An antibody Fv against an Actinomyces Rieske domain

The surface covered by the binder was formed by stretches near the two ends of the target's chain. Their strands offered a patch of largely hydrophobic side chains, bordered by acidic and polar residues, several of them in loops. The target was a Rieske 2Fe-2S domain-containing protein from an unclassified Actinomyces, and the binder was an antibody Fv with a heavy chain (HC) and a light chain (LC). All structures and binding outcomes described here were computed, not measured.

Target sequence: MSFQVACEADLEPGNARAVTLNNSEGAELTIAVIRDTEGDWYAIDDTCPHGEVSLAEGDIGAACVECWAHSAEFDLRTGEETLPATSPVKTYPVKLVDQSVLVDLDN

Starting design: VH: QVQLQQSGAELVRPGTSVKVSCKASGYSLDEYAIQWIKQRPGQGLEWIGVIIPELGYIDYNANFKGKATLTADKSSSIVYMQLSSLTSDDSAVYFCARNKDKTGTELAYWGQGTTLTVSS VL: DVVMTQTPLSLPVSLGDQASISCSSSQSLLHSNGKTYLHWYLQKPGQSPKLLIYKVSNRYSGVPDRFSGSGSGTYFTLKISRVEAEDLGVYFCSQFSLLRATFGGGTKLEIK

Co-folded model of the target and the binder:
Amino acid sequence: MSFQVACEADLEPGNARAVTLNNSEGAELTIAVIRDTEGDWYAIDDTCPHGEVSLAEGDIGAACVECWAHSAEFDLRTGEETLPATSPVKTYPVKLVDQSVLVDLDN
Amino acid sequence: QVQLQQSGAELVRPGTSVKVSCKASGYSLDEYAIQWIKQRPGQGLEWIGVIIPELGYIDYNANFKGKATLTADKSSSIVYMQLSSLTSDDSAVYFCARNKDKTGTELAYWGQGTTLTVSS
Amino acid sequence: DVVMTQTPLSLPVSLGDQASISCSSSQSLLHSNGKTYLHWYLQKPGQSPKLLIYKVSNRYSGVPDRFSGSGSGTYFTLKISRVEAEDLGVYFCSQFSLLRATFGGGTKLEIK
């Protein structure tokens, strides 16, 4: 478990932000930090598995995000595409401390 | 009732190390960030760093990298700050502090302070 | 890193005076959620700092209403409408960003 600060916890529900972070091996990752319409926080890989499209720019619902270019919808808890394919996106543990969002890129 | 109780005053020689403790009570240590702050006599407050024991998160002011080391013993609810290679510039009062609630940034709870005197 | 600057460094007053202390930041403290995490502390001689005002203008529990905070962006003010003896000490402003704290240099409120 290796939490690092990703961004401020200043998103309104239904919004997202892409951030660039480095994992413990020094690899650069782009992470979508999402606050869903219910106010819950998630972190996933920002790149849609179906193409080079930012998921942080997608349509955000309750525990889900829809890719704007492909109409693919992902469960933010599991990363699984809801229908029909199994092209999942990686999810990362998230914690809120003070007004900061922390993510664990090594899990 | 949240309480942070710090270890007692230290009188030490230059070039040595010292370890200051901050014992938390009235809440679970692993839910919150603990901040450390330095205050030289008659001077302002200088942020040293932060530790969140549950998350294994530690960060430092650049001026204290290599000087301060933050650790925690979650089973005893104690956070430690070790200061190394002590010089007269390290003579100060050191505080531990905790935010008001889990999402607050305001430091509502402060330890009583630990006076460190580095004397040749 | 955010630099916090306080003025004045020393503010001599008579009891019953109004007092005003300024704090400025090297960059805007306004977050995209419309909130500003700028706080004020009072440290009396021989004591730990005590939280006074949080998020610019909110008085912490037990803080008298003669204390008020205001400001936005990069410039903030703490005012005391009628200074009492218990108000003497050093006032600090602070901000926190990404779990990192920065304090102003302090303003000593003292009897002239």
């Amino acid at each position: 478990m290796s939490f690092q600060v990703a961004c401020e916890a200043d998103l309104e529900p239904g919004n997202a932000r892409a951030v660039t972070l480095n994992n413990s091996e020094g690899a650069e990752l782009t992470i979508a930090v999402i606050r869903d319409t219910e106010g819950d926080w998630y972190a996933i890989d920002d790149t849609c598995p179906h193409g080079e499209v930012s998921l942080a720019e997608g349509d955000i619902g309750a525990a889900c995000v829809e890719c704007w270019a492909h109409s693919a919808e992902f469960d933010l808890r599991t990363g699984e595409e809801t229908l029909p394919a199994t092209s999942p996106v990686k999810t990362y543990p998230v914690k809120l401390v003070d007004q900061s969002v922390l993510v664990d890129l090594d899990n | 009732q949240v309480q942070l109780q710090q270890s007692g005053a230290e009188l030490v020689r230059p070039g040595t190390s010292v370890k200051v403790s901050c014992k938390a009570s009235g809440y679970s240590l692993d839910e919150y960030a603990i901040q450390w702050i330095k205050q030289r006599p008659g001077q302002g407050l200088e942020w040293i760093g932060v530790i969140i024991p549950e998350l294994g998160y530690i960060d430092y002011n650049a001026n204290f990298k290599g000087k301060a080391t933050l650790t925690a013993d979650k089973s005893s609810s104690i956070v430690y700050m070790q200061l190394s290679s002590l010089t007269s510039d390290d003579s100060a009062v050191y505080f531990c502090a905790r935010n008001k609630d889990k999402t607050g940034t305001e430091l509502a709870y402060w330890g009583q302070g630990t006076t460190l005197t580095v004397s040749s | 890193d955010v630099v916090m600057t306080q003025t004045p460094l020393s503010l001599p007053v008579s009891l019953g005076d109004q007092a005003s202390i300024s704090c400025s930041s090297s960059q805007s403290l306004l977050h995209s959620n419309g909130k500003t995490y700028l706080h004020w502390y009072l440290q009396k001689p021989g004591q730990s700092p005590k939280l006074l005002i949080y998020k610019v203008s909110n008085r912490y529990s037990g803080v008298p209403d003669r204390f008020s905070g205001s400001g936005s962006g990069t410039y903030f003010t703490l005012k005391i409408s009628r200074v009492e003896a218990e108000d003497l000490g050093v006032y600090f402003c602070s901000q926190f960003s990404l779990l990192r704290a920065t304090f102003g240099g302090g303003t000593k409120l003292e009897i002239k």

Residues are numbered sequentially along each chain, not by an antibody scheme, and those without an HC or LC label belong to the target. Each variant was made from the best design so far, called the parent, and was compared with it.

The first variant combined HC Gln35 to Asn in CDR-H1 with HC Asn99 to Ser and HC Thr105 to Leu in CDR-H3. HC Gln35 had grazed Asp98, HC Asn99 had hydrogen-bonded to it, and HC Thr105 had rested against Gln99. The predicted effect was negative, and no reliable pose emerged. Shortening the side chains near Asp98 may have left its carboxylate poorly supported, although no single edit could be blamed.

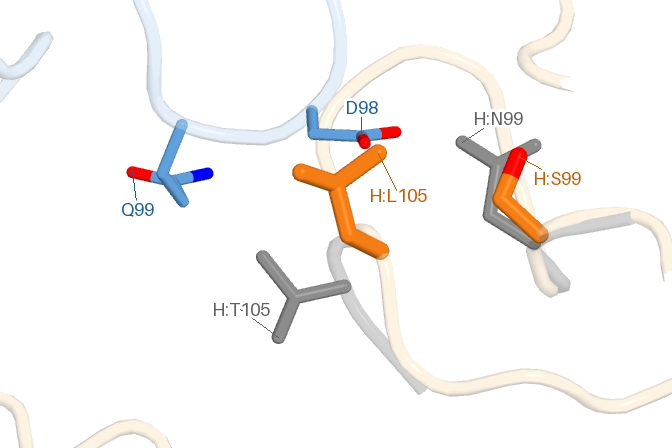
HC Thr105 to Leu and HC Asn99 to Ser, laid onto the parent's pose near Asp98 and Gln99, with old side chains in gray, new ones in orange and target residues in blue. Each close-up shows one of several predicted models, with close polar atoms joined by dashes; only those that persist from model to model count as bonds in the text.

The next variant changed HC Tyr57 to Met, HC Lys102 to Arg and LC Leu99 to Arg. HC Tyr57, in CDR-H2, had lain across Gln4, Val5 and Leu102, while HC Lys102, in CDR-H3, had only brushed Asp98. LC Leu99, in CDR-L3, had contacted Val97, Asp98 and Leu102. Computed binding went down, and the placement of the Fv became uncertain. Removing an aromatic ring from the hydrophobic patch and introducing a charge beside it were both plausible causes.

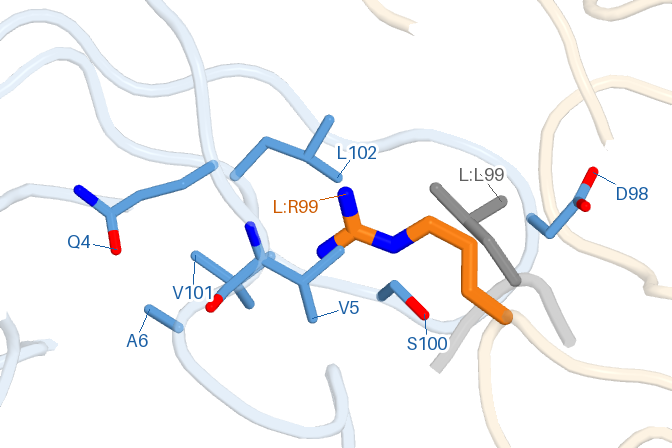
LC Leu99 to Arg, laid onto the parent's pose, with target residues including Val5, Asp98, Ser100 and Leu102.

LC Leu98 to Ser was tested alone. This CDR-L3 leucine had covered Val5, Cys7 and Glu8, and its backbone had hydrogen-bonded to Glu8. By the model, the variant was less likely to bind, and it had no dependable pose. Serine could in principle have kept the backbone bond, so the loss of nonpolar bulk against the strand was the likelier explanation.

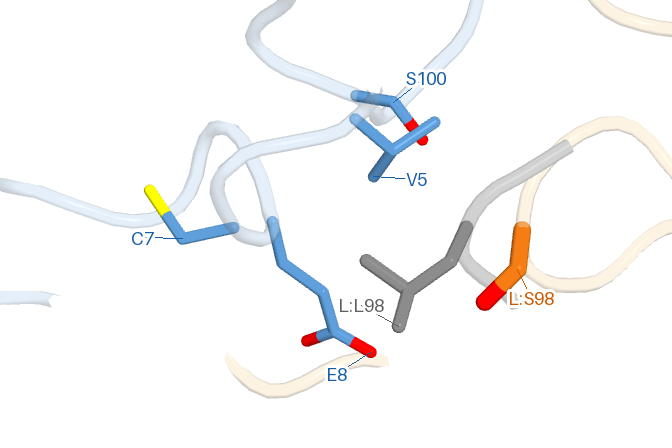
LC Leu98 to Ser, shown with Val5, Cys7, Glu8 and Ser100.

HC Ile52 to Leu, HC Asp101 to Asn and LC Ser32 to Arg were then made together. HC Ile52, in CDR-H2, had sat against Val97, and HC Asp101, in CDR-H3, had been at the margin of Asp98. LC Ser32, in CDR-L1, had hydrogen-bonded to both the backbone and side chain of Asp10. The modelled interaction got weaker, again without a trustworthy pose. Arginine might seem suited to an aspartate, but it may have been too long to replace a close-fitting serine, particularly with Arg17 nearby. The other edits could equally have contributed.

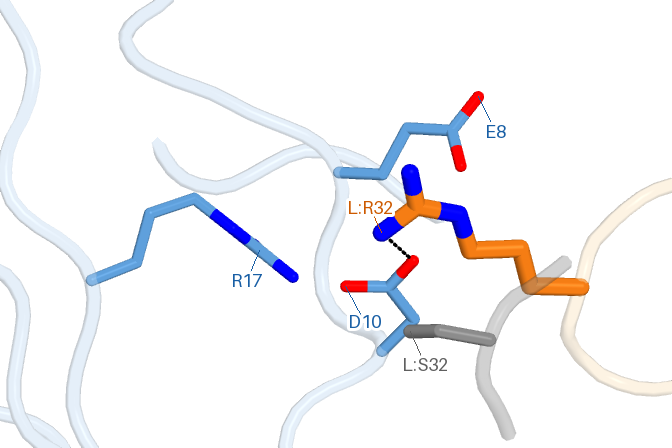
LC Ser32 to Arg, shown with Glu8, Asp10 and Arg17.

HC Asn99 to Thr, on its own, altered the residue that had hydrogen-bonded to Asp98. Computed binding went up sharply, and this variant became the parent. The threonine kept the hydrogen bond and also packed against Asp98. Elsewhere, LC Phe96 came into contact with Asp98 and LC His31 with Asp10. The branched side chain probably supplied a well-positioned hydroxyl together with a methyl group that tightened the fit.

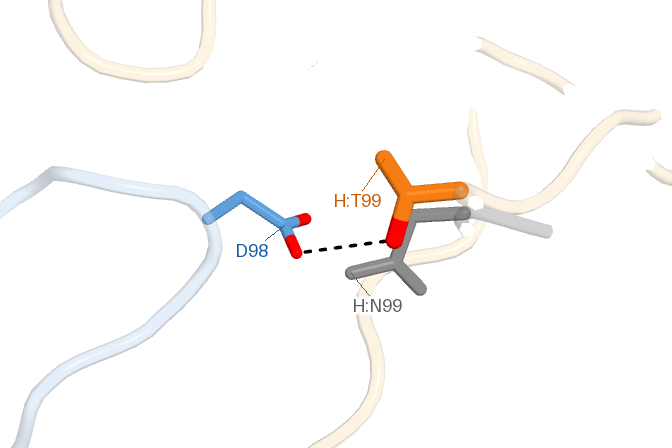
HC Asn99 to Thr, shown with Asp98.

LC Tyr37 to Lys followed. This CDR-L1 tyrosine had leaned on Gln99 and hydrogen-bonded to it. The edit was predicted to be helpful and was carried forward. Lysine gave up that hydrogen bond but still lay against Gln99, and it formed a salt bridge with Glu8. HC Lys102 also gained a backbone hydrogen bond to Gln99. A flexible, positively charged side chain appeared to suit this acidic edge of the site.

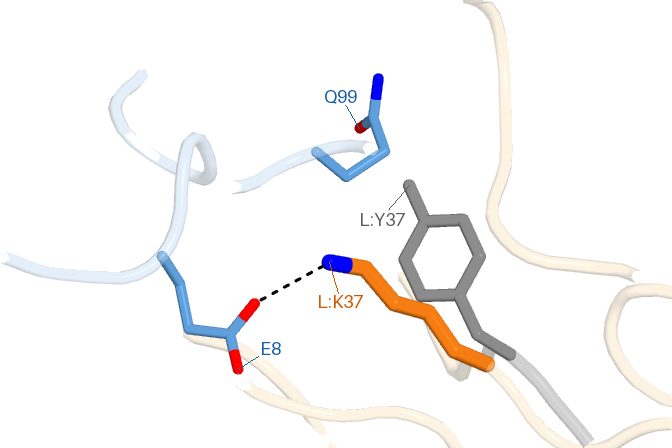
LC Tyr37 to Lys, shown with Glu8 and Gln99.

Another variant joined HC Ala33 to Leu, HC Thr103 to Val and LC Phe96 to Ile. HC Ala33, in CDR-H1, had lightly touched Val97 and Asp98, HC Thr103 in CDR-H3 had by now only skimmed Gln99, and LC Phe96 in CDR-L3 had packed against Asp98. The modelled interaction got much weaker. HC Leu33 merely grazed Val97, HC Val103 grazed Asp98, and LC Ile96 made no lasting contact. HC Thr99 lost its hold on Asp98, as did HC Lys102 on Gln99. New contacts, including a salt bridge from HC Glu31 to Lys95, did not compensate. Extra bulk at HC position 33 may have displaced the Asp98 loop, though this edit was not isolated.

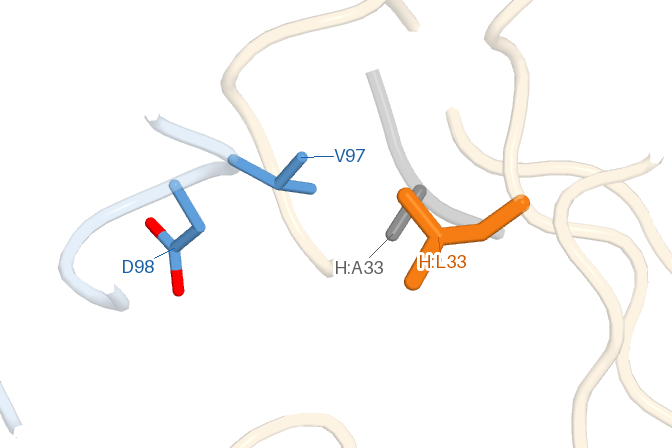
HC Ala33 to Leu, shown with Val97 and Asp98.

HC Glu31 to Asp shortened a CDR-H1 residue that had no persistent contact with the target in the parent. The edit was predicted to be harmless but brought no gain, and it was not kept. The aspartate likewise stayed clear of the target, which probably explained the indifference.

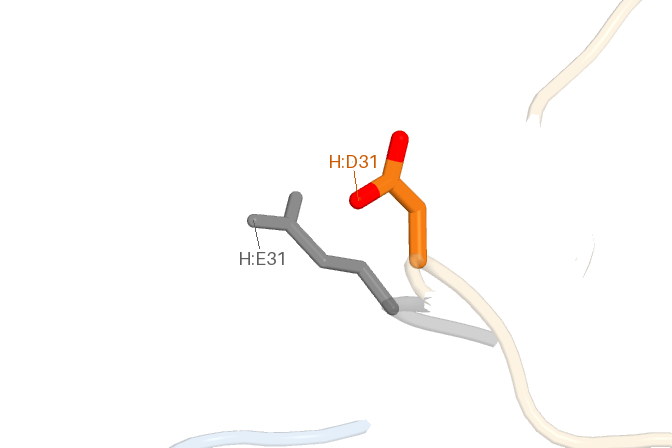
HC Glu31 to Asp, with no target residue close enough to be drawn.

HC Ala33 to Pro returned to the alanine at the fringe of Val97 and Asp98. The predicted effect was negative. Proline packed against both residues, so added contact did not account for the result. Its ring may have crowded the loop or constrained CDR-H1, and it also removed a backbone NH close to a carboxylate.

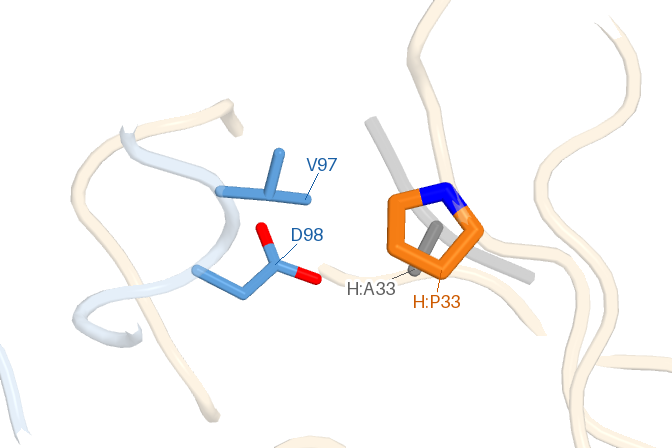
HC Ala33 to Pro, shown with Val97 and Asp98.

HC Leu55 to Gln placed an amide where a CDR-H2 leucine had lain against Phe3 and Lys95. The model rated this variant less likely to bind. Glutamine retained both neighbours, and HC Ala33 gained a backbone hydrogen bond to Asp98, but LC Leu99 lost contact with Leu102. A polar group was presumably a poorer match for the phenyl ring and the aliphatic stem of the lysine.

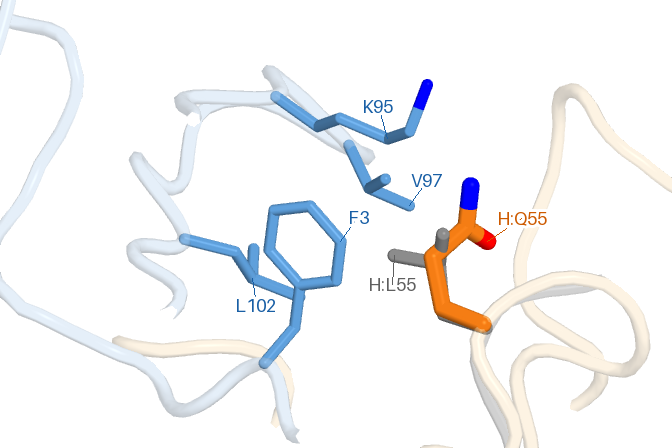
HC Leu55 to Gln, shown with Phe3, Lys95, Val97 and Leu102.

HC Thr99 to Gly removed the side chain that had both hydrogen-bonded to and packed against Asp98. Computed binding went down steeply, and the complex could no longer be modelled with confidence. Glycine offered neither hydroxyl nor methyl and may also have loosened CDR-H3, which supported a central role for the threonine.

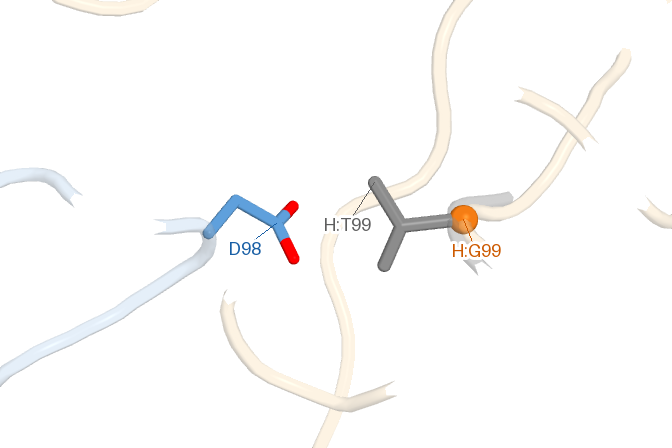
HC Thr99 to Gly, laid onto the parent's pose beside Asp98.

HC Gly56 to Met added a side chain at a CDR-H2 position that had made no regular contact with the target. The predicted effect was neutral, and the parent was retained. Methionine only just reached Met1, apparently too peripheral a contact to matter.

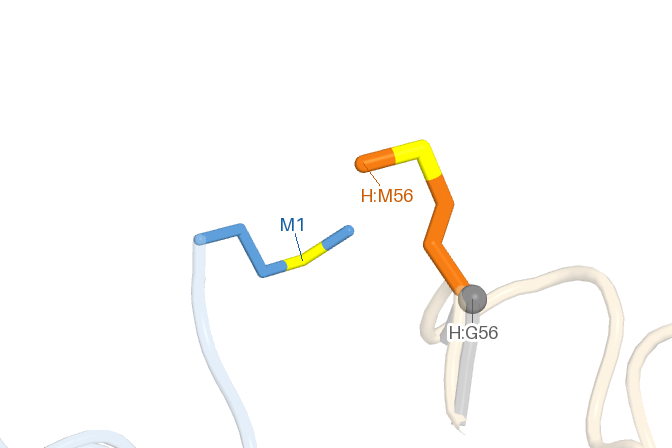
HC Gly56 to Met, shown with Met1.

HC Gly104 to Ala added a methyl group in CDR-H3, where the glycine had been in faint contact with Asp98 and Gln99. This edit was predicted to be harmful. Alanine kept only a faint contact with Asp98. So small a change in contacts explained little, and the loop may have needed a backbone shape that glycine adopts more easily.

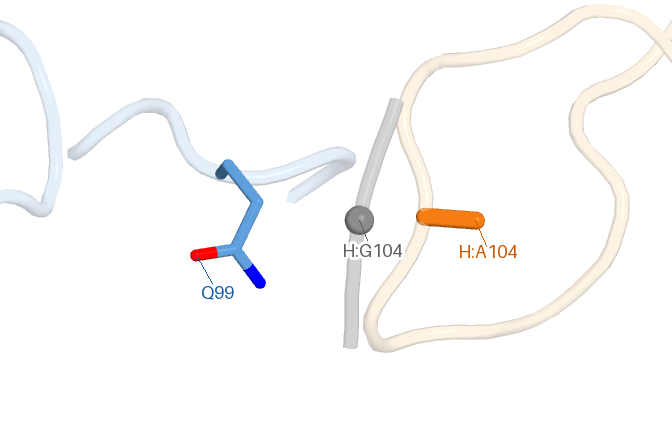
HC Gly104 to Ala, shown with Gln99.

HC Ala33 to Val was combined with LC Lys37 to Asn and LC Leu99 to Ile. The alanine had bordered Val97 and Asp98, and the lysine had paired with Glu8 while resting on Gln99. In this parent, the leucine had contacted Val5, Val97, Asp98, Ser100 and Leu102, with a backbone hydrogen bond to Ser100. The predicted effect was strongly negative. HC Val33 only brushed Val97, LC Asn37 exchanged the salt bridge for a hydrogen bond to Asp98, and LC Ile99 kept only its packing against Val97, Ser100 and Leu102. As in the variant containing HC Leu33, HC Thr99 let go of Asp98 and HC Lys102 lost its bond to Gln99. The recurrence suggested crowding at HC position 33, but the LC edits may also have been costly.

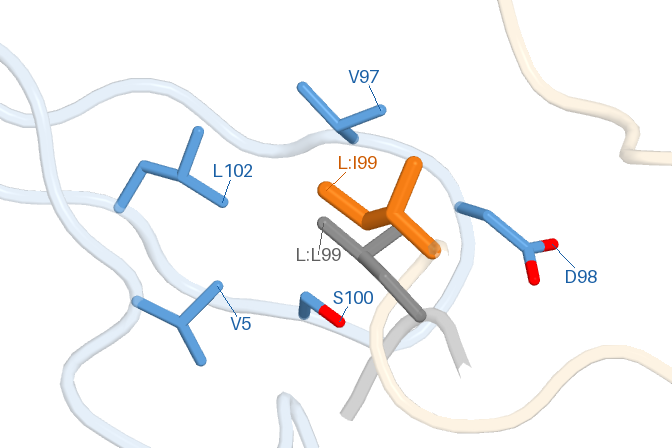
LC Leu99 to Ile, shown with Val5, Val97, Asp98, Ser100 and Leu102.

HC Lys102 to Asn, LC His31 to Leu and LC Phe96 to Ile were also tried together. The lysine's backbone had hydrogen-bonded to Gln99, the CDR-L1 histidine had lain against Glu8 and Asp10, and the phenylalanine had contacted Asp98. The modelled interaction got stronger, and all three edits were kept. LC Leu31 retained both neighbours, HC Asn102 only skirted Asp98 and Gln99, and LC Ile96 had no stable contact. LC Asn33 gained a backbone-to-backbone hydrogen bond with Asp10, and HC Ile52 reached Leu102. Meanwhile, LC Ser97 lost its bond to Glu8, and LC Leu99 lost its contact with Val97 and its bond to Ser100. CDR-L1 may have settled more closely onto Asp10, but no edit could be credited individually. LC Phe96 to Ile had now appeared in both a favorable and an unfavorable combination, leaving its own effect unresolved.

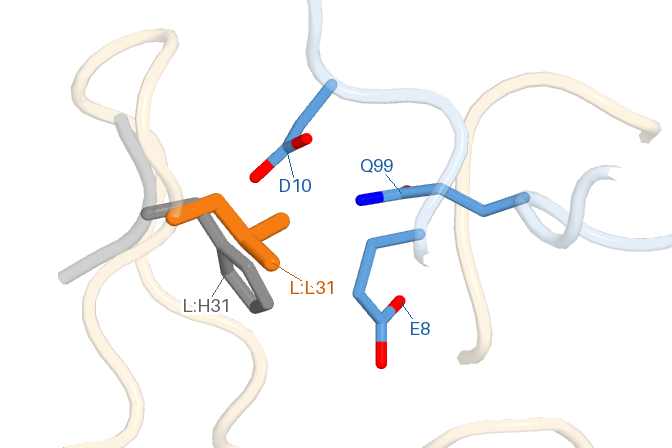
LC His31 to Leu, shown with Glu8, Asp10 and Gln99.

This variant was the best overall, with a confidently modelled interface and far stronger predicted binding than the starting design. It carried HC Asn99 to Thr, HC Lys102 to Asn, LC His31 to Leu, LC Tyr37 to Lys and LC Phe96 to Ile.

Final design: VH: QVQLQQSGAELVRPGTSVKVSCKASGYSLDEYAIQWIKQRPGQGLEWIGVIIPELGYIDYNANFKGKATLTADKSSSIVYMQLSSLTSDDSAVYFCARTKDNTGTELAYWGQGTTLTVSS VL: DVVMTQTPLSLPVSLGDQASISCSSSQSLLLSNGKTKLHWYLQKPGQSPKLLIYKVSNRYSGVPDRFSGSGSGTYFTLKISRVEAEDLGVYFCSQISLLRATFGGGTKLEIK

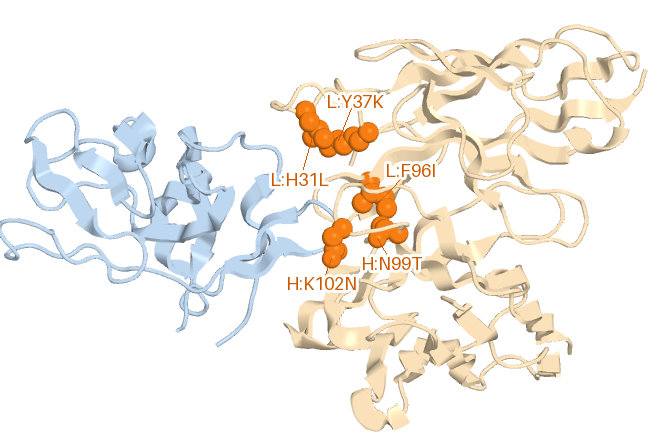
The whole final complex, with the target in pale blue, the binder in pale orange and side chains that differ from the start as orange spheres.

Taken together, the predictions favored nonpolar cover for the target's hydrophobic patch and well-fitted polar partners for its acidic border. Single edits supported leucine at LC position 98 against Val5 and Cys7, and at HC position 55 against Phe3 and Lys95. HC Ile52, HC Tyr57 and LC Leu99 completed the cover around Leu102, although they were changed only in combinations. At the border, the predictions favored threonine at HC position 99 for Asp98 and lysine at LC position 37 for Glu8, while LC Ser32 and the neighbouring backbone held Asp10. They disfavored polar replacements on the hydrophobic patch, loss of the side chain at HC position 99, and added bulk beside the Asp98 loop, where alanine at HC position 33 and glycine at HC position 104 fared better than any larger residue tried.